Biochemist: Which surface does this nanobody cover on its target, a TerB family tellurite resistance protein from Gammaproteobacteria? Here are the sequences, each numbered sequentially rather than by an antibody scheme.

Target: MTEKEYAIHMIRWINKLGLPDIEPAKRAFFMAKSFWKEGNTENFEAIKNELWLWVDNNGGPRITSERDMVIVRMIMCVASEDVTEVRDMGFFEDLLVSLGFSYDEAYEGTE

Starting nanobody: QVQLVESGGGLVQAGGSLTLSCVASGRTGSLFVMGWFRQAPGKEREFVAAIALIGGRTNYADSVKGRFTISRDDAKNTVYLQMNSLKPEETAVYYCAAVPYPVLRLKVGKVNYWGQGTQVTVSS

Co-folded model of the target and the binder:
């Protein structure tokens, strides 16, 4: 898969799983769609810093559900101009497996 | 905030082994990757190894592949660096590092949390 195809694949998964009720995560996901699907320029450094600070200030998994925090991590994977390392290292697939999917399900359609 | 505390450094003869530990505490739930850097006197801090905290994928500097192993114990919020076949040029302060981003190719300027370091001295 190309980077764009892989990013769109990740976006489809996140849409299926549903966005957590976390404002900077919703905005980061919107920016990811804007960049990868619409071709717009986006500043991911600012939103990643904001989301990281939100998670840090809110105690991470202890304040929000563990599922929601996995989805936040999935959004962090696609909220970037470069998804090569995520794709090559299988980060997103490992996150799907942590939610209870099989590796076969997680990798389906990426080959 | 996140605090990182290294331990396990010391003096060892060339060819010997050491295991370093890094315990993460505080708001560790945001962390994606932990790893190790080292800094020899008068040199820049350089990457050694990293491990993803979900899935356990690893990355190593070429100079340590096959001799160093990074591992983790999630129950203890601890990351280990097993160093075998140590060389005198690996004398350095070893620093634990952590980031909240999905990146195994860690860069000094992109690390969010550092430990205070532990000295490793490899004698000839």
């Amino acid at each position: 898969m190309t980077e764009k195809e892989y990013a769109i694949h990740m976006i489809r998964w996140i849409n299926k799983l549903g966005l957590p009720d976390i404002e900077p995560a919703k905005r980061a996901f919107f920016m990811a769609k804007s960049f990868w699907k619409e071709g717009n320029t986006e500043n991911f450094e600012a939103i990643k810093n904001e989301l990281w600070l939100w998670v840090d200030n809110n105690g991470g998994p202890r304040i929000t559900s563990e599922r929601d925090m996995v989805i936040v991590r999935m959004i962090m994977c696609v909220a970037s101009e470069d998804v090569t390392e995520v794709r090559d290292m299988g980060f997103f697939e490992d996150l799907l497996v942590s939610l209870g999917f099989s590796y076969d399900e997680a990798y389906e359609g990426t080959e | 905030q996140v605090q990182l505390v290294e331990s396990g450094g010391g003096l060892v003869q060339a060819g010997g082994s050491l295991t370093l530990s890094c315990v993460a505490s505080g708001r560790t739930g945001s962390l994606f990757v932990m790893g190790w850097f080292r800094q020899a006197p008068g040199k820049e801090r350089e990457f050694v190894a990293a491990i993803a905290l979900i899935g356990g994928r690893t990355n190593y500097a070429d100079s340590v592949k096959g001799r160093f192993t990074i591992s983790r114990d999630d129950a203890k919020n601890t990351v280990y660096l097993q160093m075998n076949s140590l060389k005198p040029e690996e004398t350095a302060v070893y620093y634990c590092a952590a980031v909240p981003y999905p990146v195994l190719r860690l860069k000094v300027g992109k690390v969010n949390y550092w430990g205070q370091g532990t000295q490793v001295t490899v004698s000839s």

Structural biologist: It covers a mostly helical face. The target presents hydrophobic W52, M76, C77, V86, M89, F91 and L95, along with charged K48, D56, R73, E85 and D94. All structures and binding effects here are model predictions, not experimental findings.

Biochemist: With the starting nanobody as the current lead, what do R27K in CDR1 and A52L in CDR2 do together?

Structural biologist: Predicted affinity decreases sharply. In the lead, R27 hydrogen-bonds to the backbone of target D56 and N57, and A52 rests against target F91. The variant has no reliable pose. Lysine may lose those bonds, or leucine may crowd F91, but the effects cannot be separated.

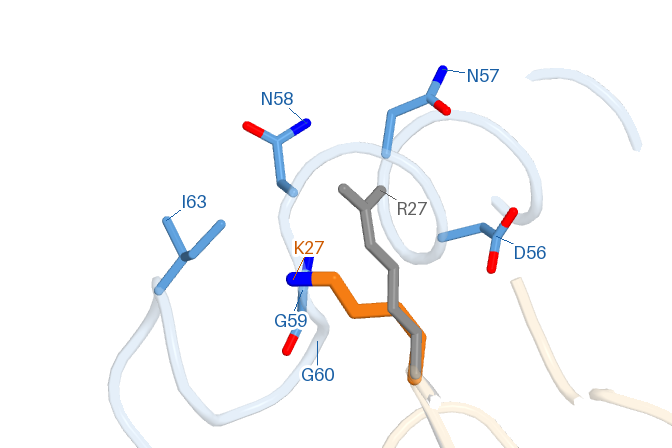
R27K laid onto the earlier pose near target D56 and N57, with the old side chain gray, the new one orange and target residues blue. Only one of the repeated predictions is pictured each time, with dashes for its possible hydrogen bonds; some don't hold up in repeat predictions, and the text doesn't count them.

Biochemist: What about Y101H in CDR3?

Structural biologist: It is predicted to be neutral. Tyrosine lies against target K48 and M76 and hydrogen-bonds to N49, whereas histidine only grazes K48. The tyrosine's contacts seem dispensable, or are offset by small shifts elsewhere.

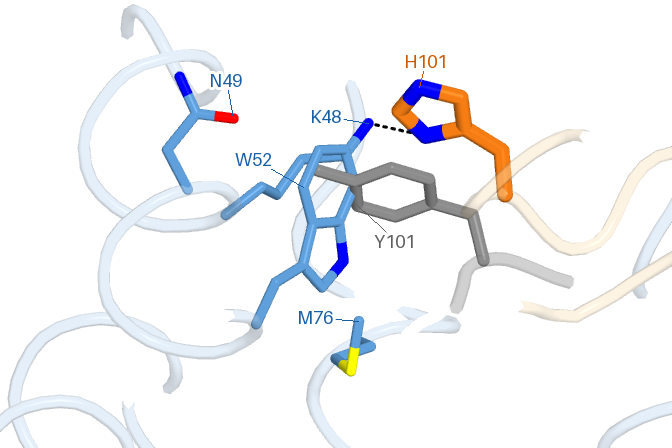
Y101H beside target K48, N49, W52 and M76.

Biochemist: And an acid there, Y101E?

Structural biologist: The ranking hardly moves. Glutamate trades the ring's contacts for a salt bridge with target K48, apparently an even exchange. Neither replacement is kept.

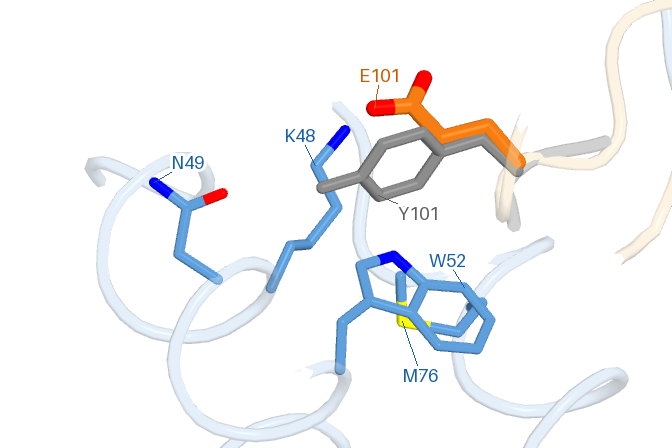
Y101E beside target K48, N49, W52 and M76.

Biochemist: How does R57S in CDR2 fare?

Structural biologist: The calculation disfavors it. The arginine lies along target M89 and G90, forms a salt bridge with D94, and hydrogen-bonds to Y107 and the M89 backbone. Serine leaves the pose uncertain, probably because it has neither that reach nor that charge.

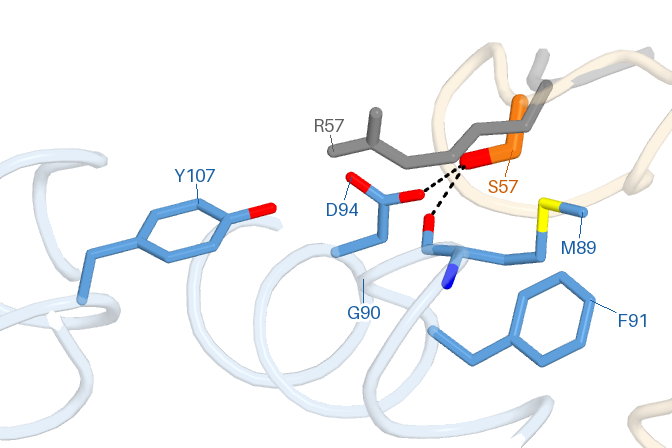
R57S near target M89, G90, D94 and Y107.

Biochemist: What happens with L31Y in CDR1?

Structural biologist: Predicted affinity is essentially unchanged, so leucine stays. It only brushes target R73. Tyrosine hydrogen-bonds to R73 through its backbone, which needs no aromatic ring, while the binder's R57 loses its bond to target Y107.

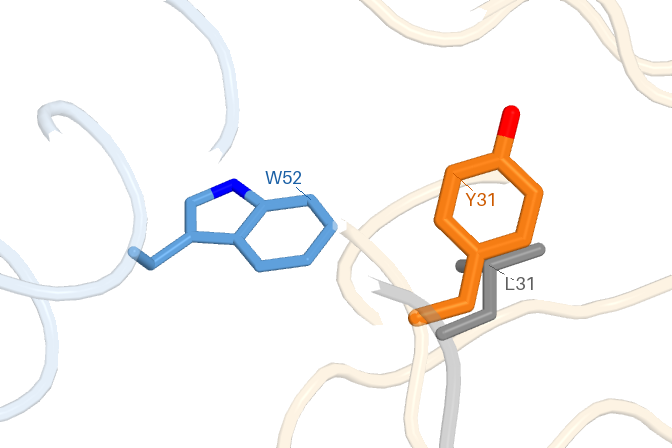
L31Y with target W52.

Biochemist: Take P102F with R105Y, both in CDR3.

Structural biologist: The pair is predicted to destabilize the complex severely, and no dependable pose emerges. P102 normally nestles against target C77, V86 and F91, where phenylalanine may be too large. R105 forms a salt bridge with target E85, which tyrosine cannot. Either change could be responsible.

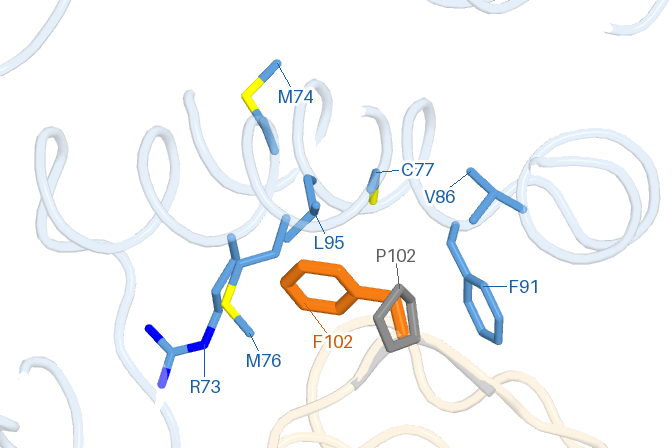
P102F among target M76, C77, V86 and F91.

Biochemist: What of F32V in CDR1 combined with Y101W?

Structural biologist: That variant ranks lower, and its placement is uncertain. Valine may be too short to reach target R73 and L95 as F32 does. Tryptophan simultaneously adds bulk where Y101 meets target K48 and M76, so neither mutation can be judged separately.

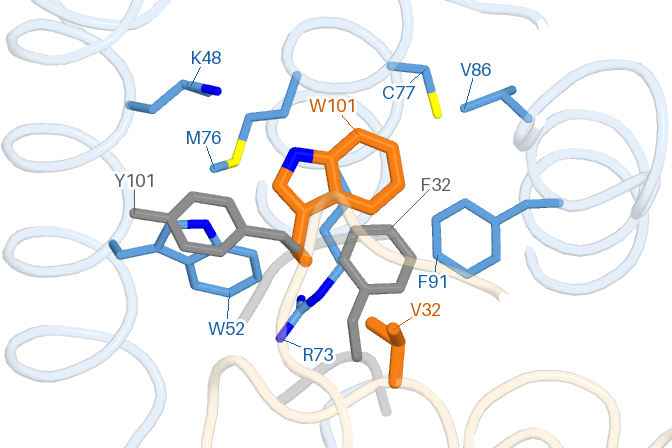
Y101W and F32V near target K48, W52, R73 and M76.

Biochemist: And L104E in CDR3?

Structural biologist: It is predicted to be strongly deleterious. Leucine covers target M89 and F91, and its backbone hydrogen-bonds to E85. With glutamate the model settles on no clear pose. Putting a charge against a greasy patch, next to another acid, is probably costly.

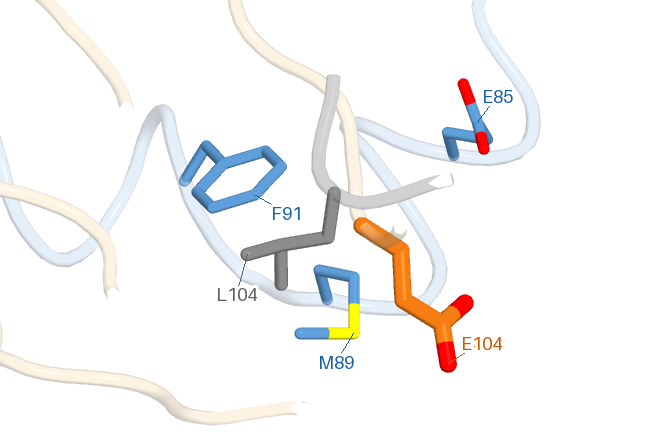
L104E beside target E85, M89 and F91.

Biochemist: How do G29Q and V33W in CDR1 compare with the current lead?

Structural biologist: They rank far lower, with no trustworthy pose. G29 makes a backbone hydrogen bond to target R73, and V33 just reaches target F91. Both replacements are much bulkier, and either might distort the loop.

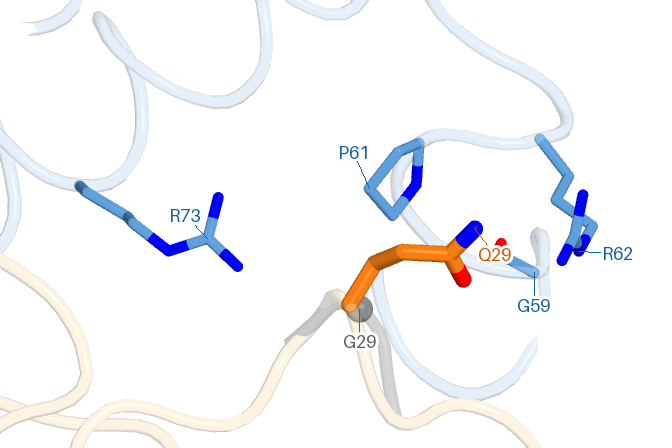
G29Q laid onto the earlier pose near target G59, P61, R62 and R73.

Biochemist: What does P100E with V103I do in CDR3?

Structural biologist: Predicted affinity decreases. Proline sits against target W52, but glutamate finds no stable partner. Isoleucine leans on target E85, which valine only skims. The pose shifts, and the binder's R27 loses its bonds to the target backbone. Repulsion between E100 and target D56 is plausible, though untested alone.

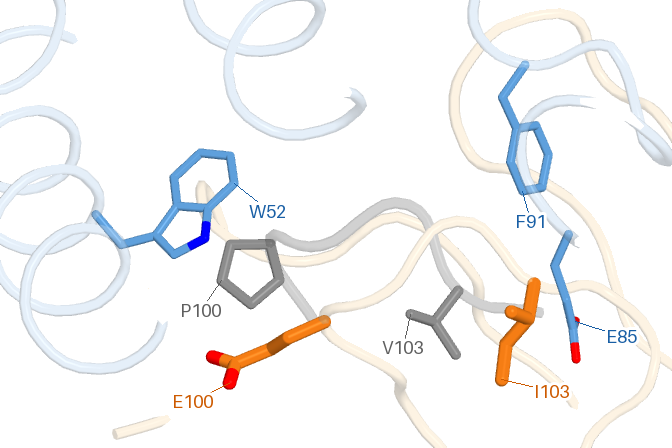
V103I and P100E with target W52, E85 and F91.

Biochemist: What about L31G in CDR1?

Structural biologist: The calculation strongly disfavors it, and the pose becomes unreliable. Leucine's faint contact with target R73 doesn't explain that. Since tyrosine is tolerated, I suspect a substantial side chain supports the loop and glycine loosens it.

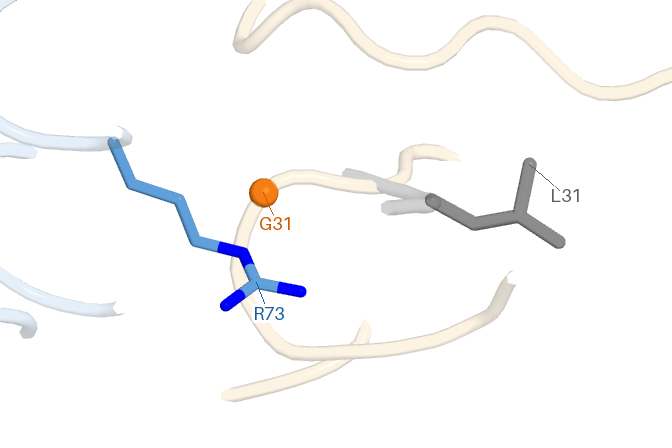
L31G laid onto the earlier pose near target R73.

Biochemist: And P100R together with Y101W?

Structural biologist: Predicted affinity increases, and this variant becomes the current lead. Arginine keeps proline's packing on target W52 and adds a salt bridge with D56. As the pose shifts, residue 101 leaves target K48, N49 and M76 to lie against C77, S80 and V86 and hydrogen-bond to E85. The binder's F32 also reaches target M76 and F91. Charge pairing and fuller packing could both contribute.

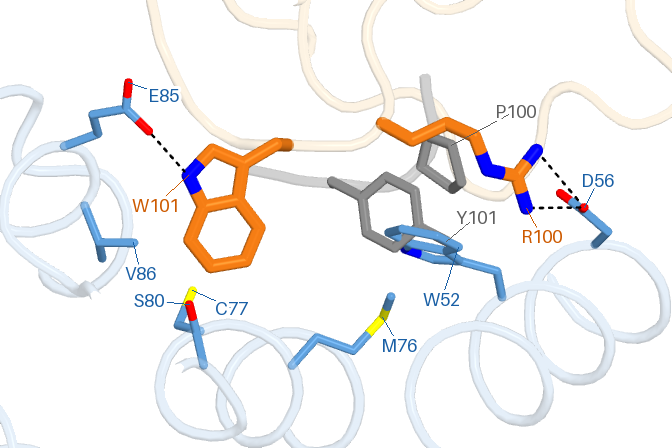
Y101W and P100R with target W52, D56, C77, S80, E85 and V86.

Biochemist: On that background, what does A52S do in CDR2?

Structural biologist: It is favored by the calculation and joins the current lead. Alanine now only grazes target M89, and serine lightly touches both M89 and F91. Such slight contacts don't account for the gain.

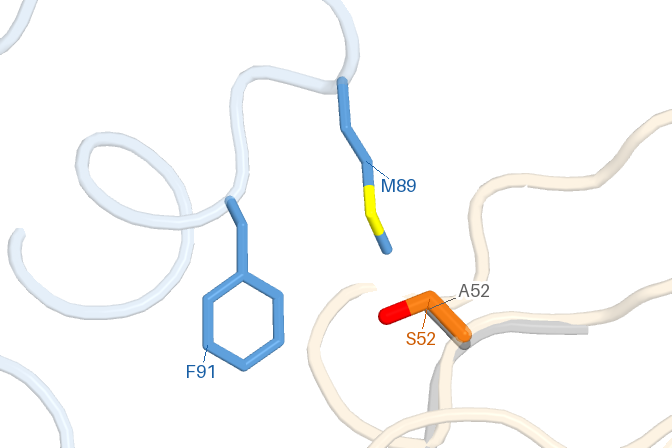
A52S near target M89 and F91.

Biochemist: How about T28S in CDR1?

Structural biologist: The prediction is neutral, and threonine stays. Both residues merely brush target D56, so the methyl group seems to matter little.

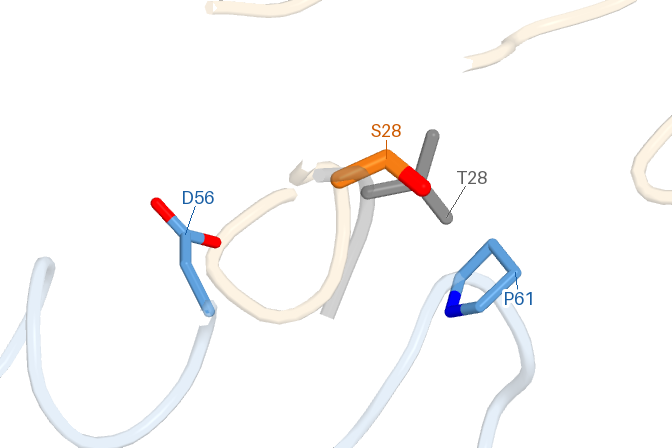
T28S near target D56 and P61.

Biochemist: What follows from F32N in CDR1 with I54L in CDR2?

Structural biologist: Predicted affinity falls steeply. Asparagine keeps contact with target F91 and hydrogen-bonds to R73, but gives up phenylalanine's packing on M76. Leucine retains isoleucine's contacts with target F91, D94 and L95 but loses I63. Reduced hydrophobic cover is a likely cause, though neither mutation is isolated.

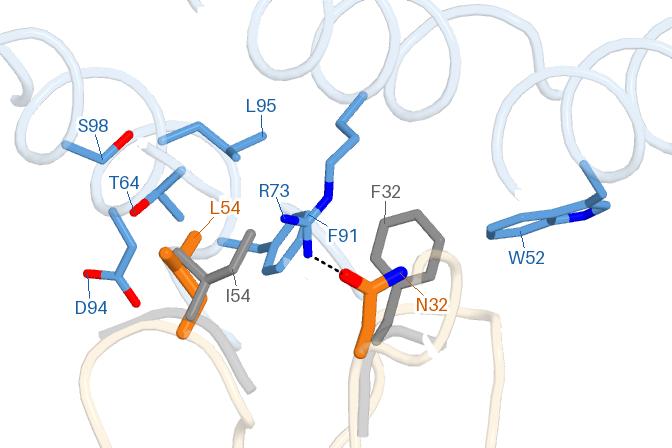
I54L and F32N with target R73, F91, D94 and L95.

Biochemist: And R100L in CDR3?

Structural biologist: It ranks far below the current lead. Leucine still lies against target W52, but the salt bridge with D56 and a backbone hydrogen bond to W52 disappear. The binder's G29 and S30 also lose their bonds to D56. Packing alone seems insufficient, which points to a role for arginine's charge.

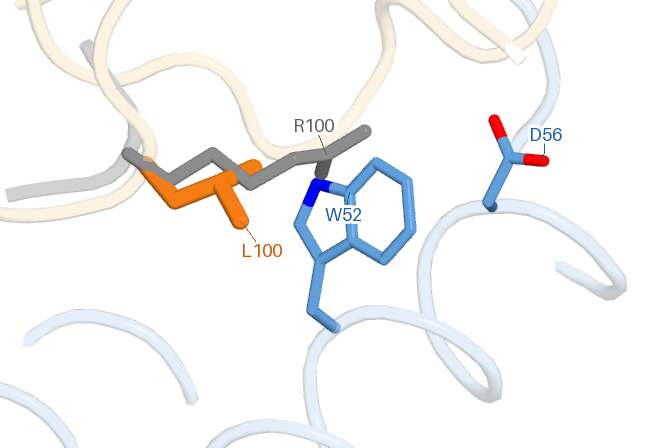
R100L beside target W52 and D56.

Biochemist: Suppose R100L comes with W101M.

Structural biologist: That is predicted to be deleterious, though less so than R100L alone. The bridge to target D56 is again missing. Methionine abandons tryptophan's contacts with target C77, S80, V86 and E85, and only skims E45 and K48. The contacts don't explain the milder loss, but tryptophan seems dispensable in this setting. The lead is unchanged.

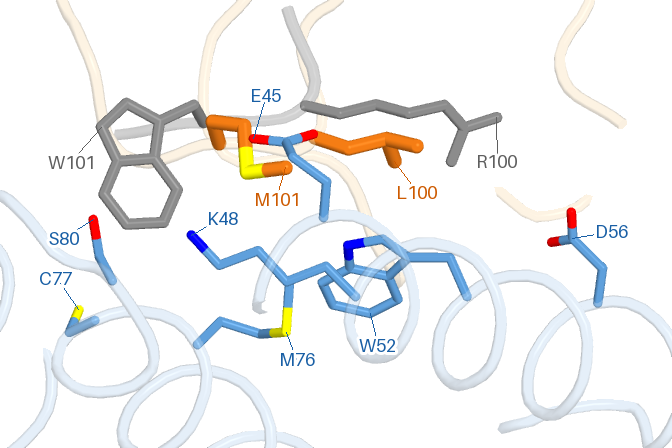
W101M and R100L with target E45, K48, W52, D56, C77 and S80.

Biochemist: What does F32W do in CDR1?

Structural biologist: It is predicted to stabilize the complex and is carried forward. Phenylalanine covers target M76 and F91, while tryptophan also reaches W52, R73 and C77, probably filling the space better. The pose shifts: the binder's G29 and S30 release target D56, L31 gains a backbone bond to target R73, and V33 settles against target F91.

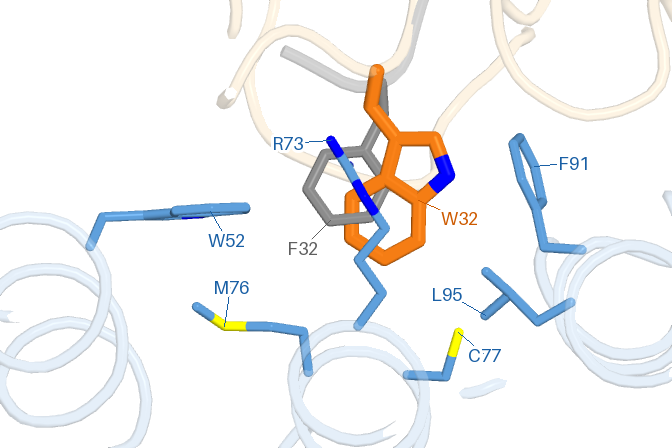
F32W among target W52, R73, M76, C77 and F91.

Biochemist: Which design is best overall?

Structural biologist: The one carrying F32W, A52S, P100R and Y101W. It ranks far above the start, with a confidently predicted interface.

Final nanobody: QVQLVESGGGLVQAGGSLTLSCVASGRTGSLWVMGWFRQAPGKEREFVAAISLIGGRTNYADSVKGRFTISRDDAKNTVYLQMNSLKPEETAVYYCAAVRWPVLRLKVGKVNYWGQGTQVTVSS

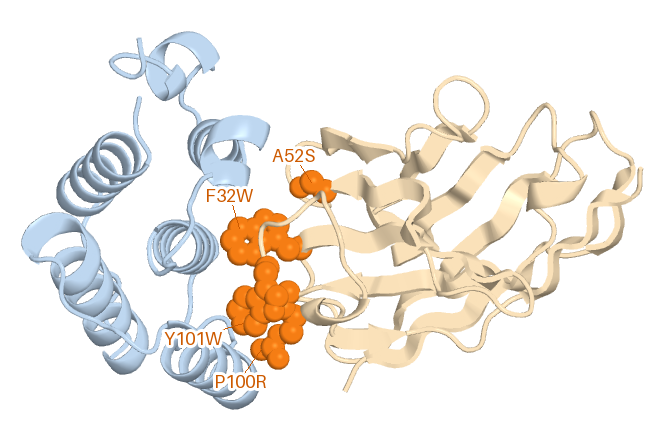
The final complex, with the target pale blue, the binder pale orange and side chains that differ from the start as orange spheres.

Biochemist: So what does this target want from a binder?

Structural biologist: The predictions favor hydrophobic packing flanked by arginines that meet the target's acids. Binder position 32 does best with a large aromatic spanning target W52, M76, C77 and F91, and L104 supplies nonpolar cover for target M89 and F91. Binder R100 pairs with target D56, and R57 with target D94. The binder's I54, P102 and R105 also make contacts, but change only in pairs, so their individual worth is uncertain.

Binder position 101 is permissive, and its tryptophan ends up against target K48 and W52. Serine is preferred to alanine at binder position 52, and position 28 accepts serine or threonine.

The predictions argue against an acid at binder position 104, glycine at 31, serine at 57 and leucine at 100. More tentatively, since the evidence comes from paired mutations, they disfavor small residues at 32, an acid at 100, and added bulk at 29, 33, 52 or 102.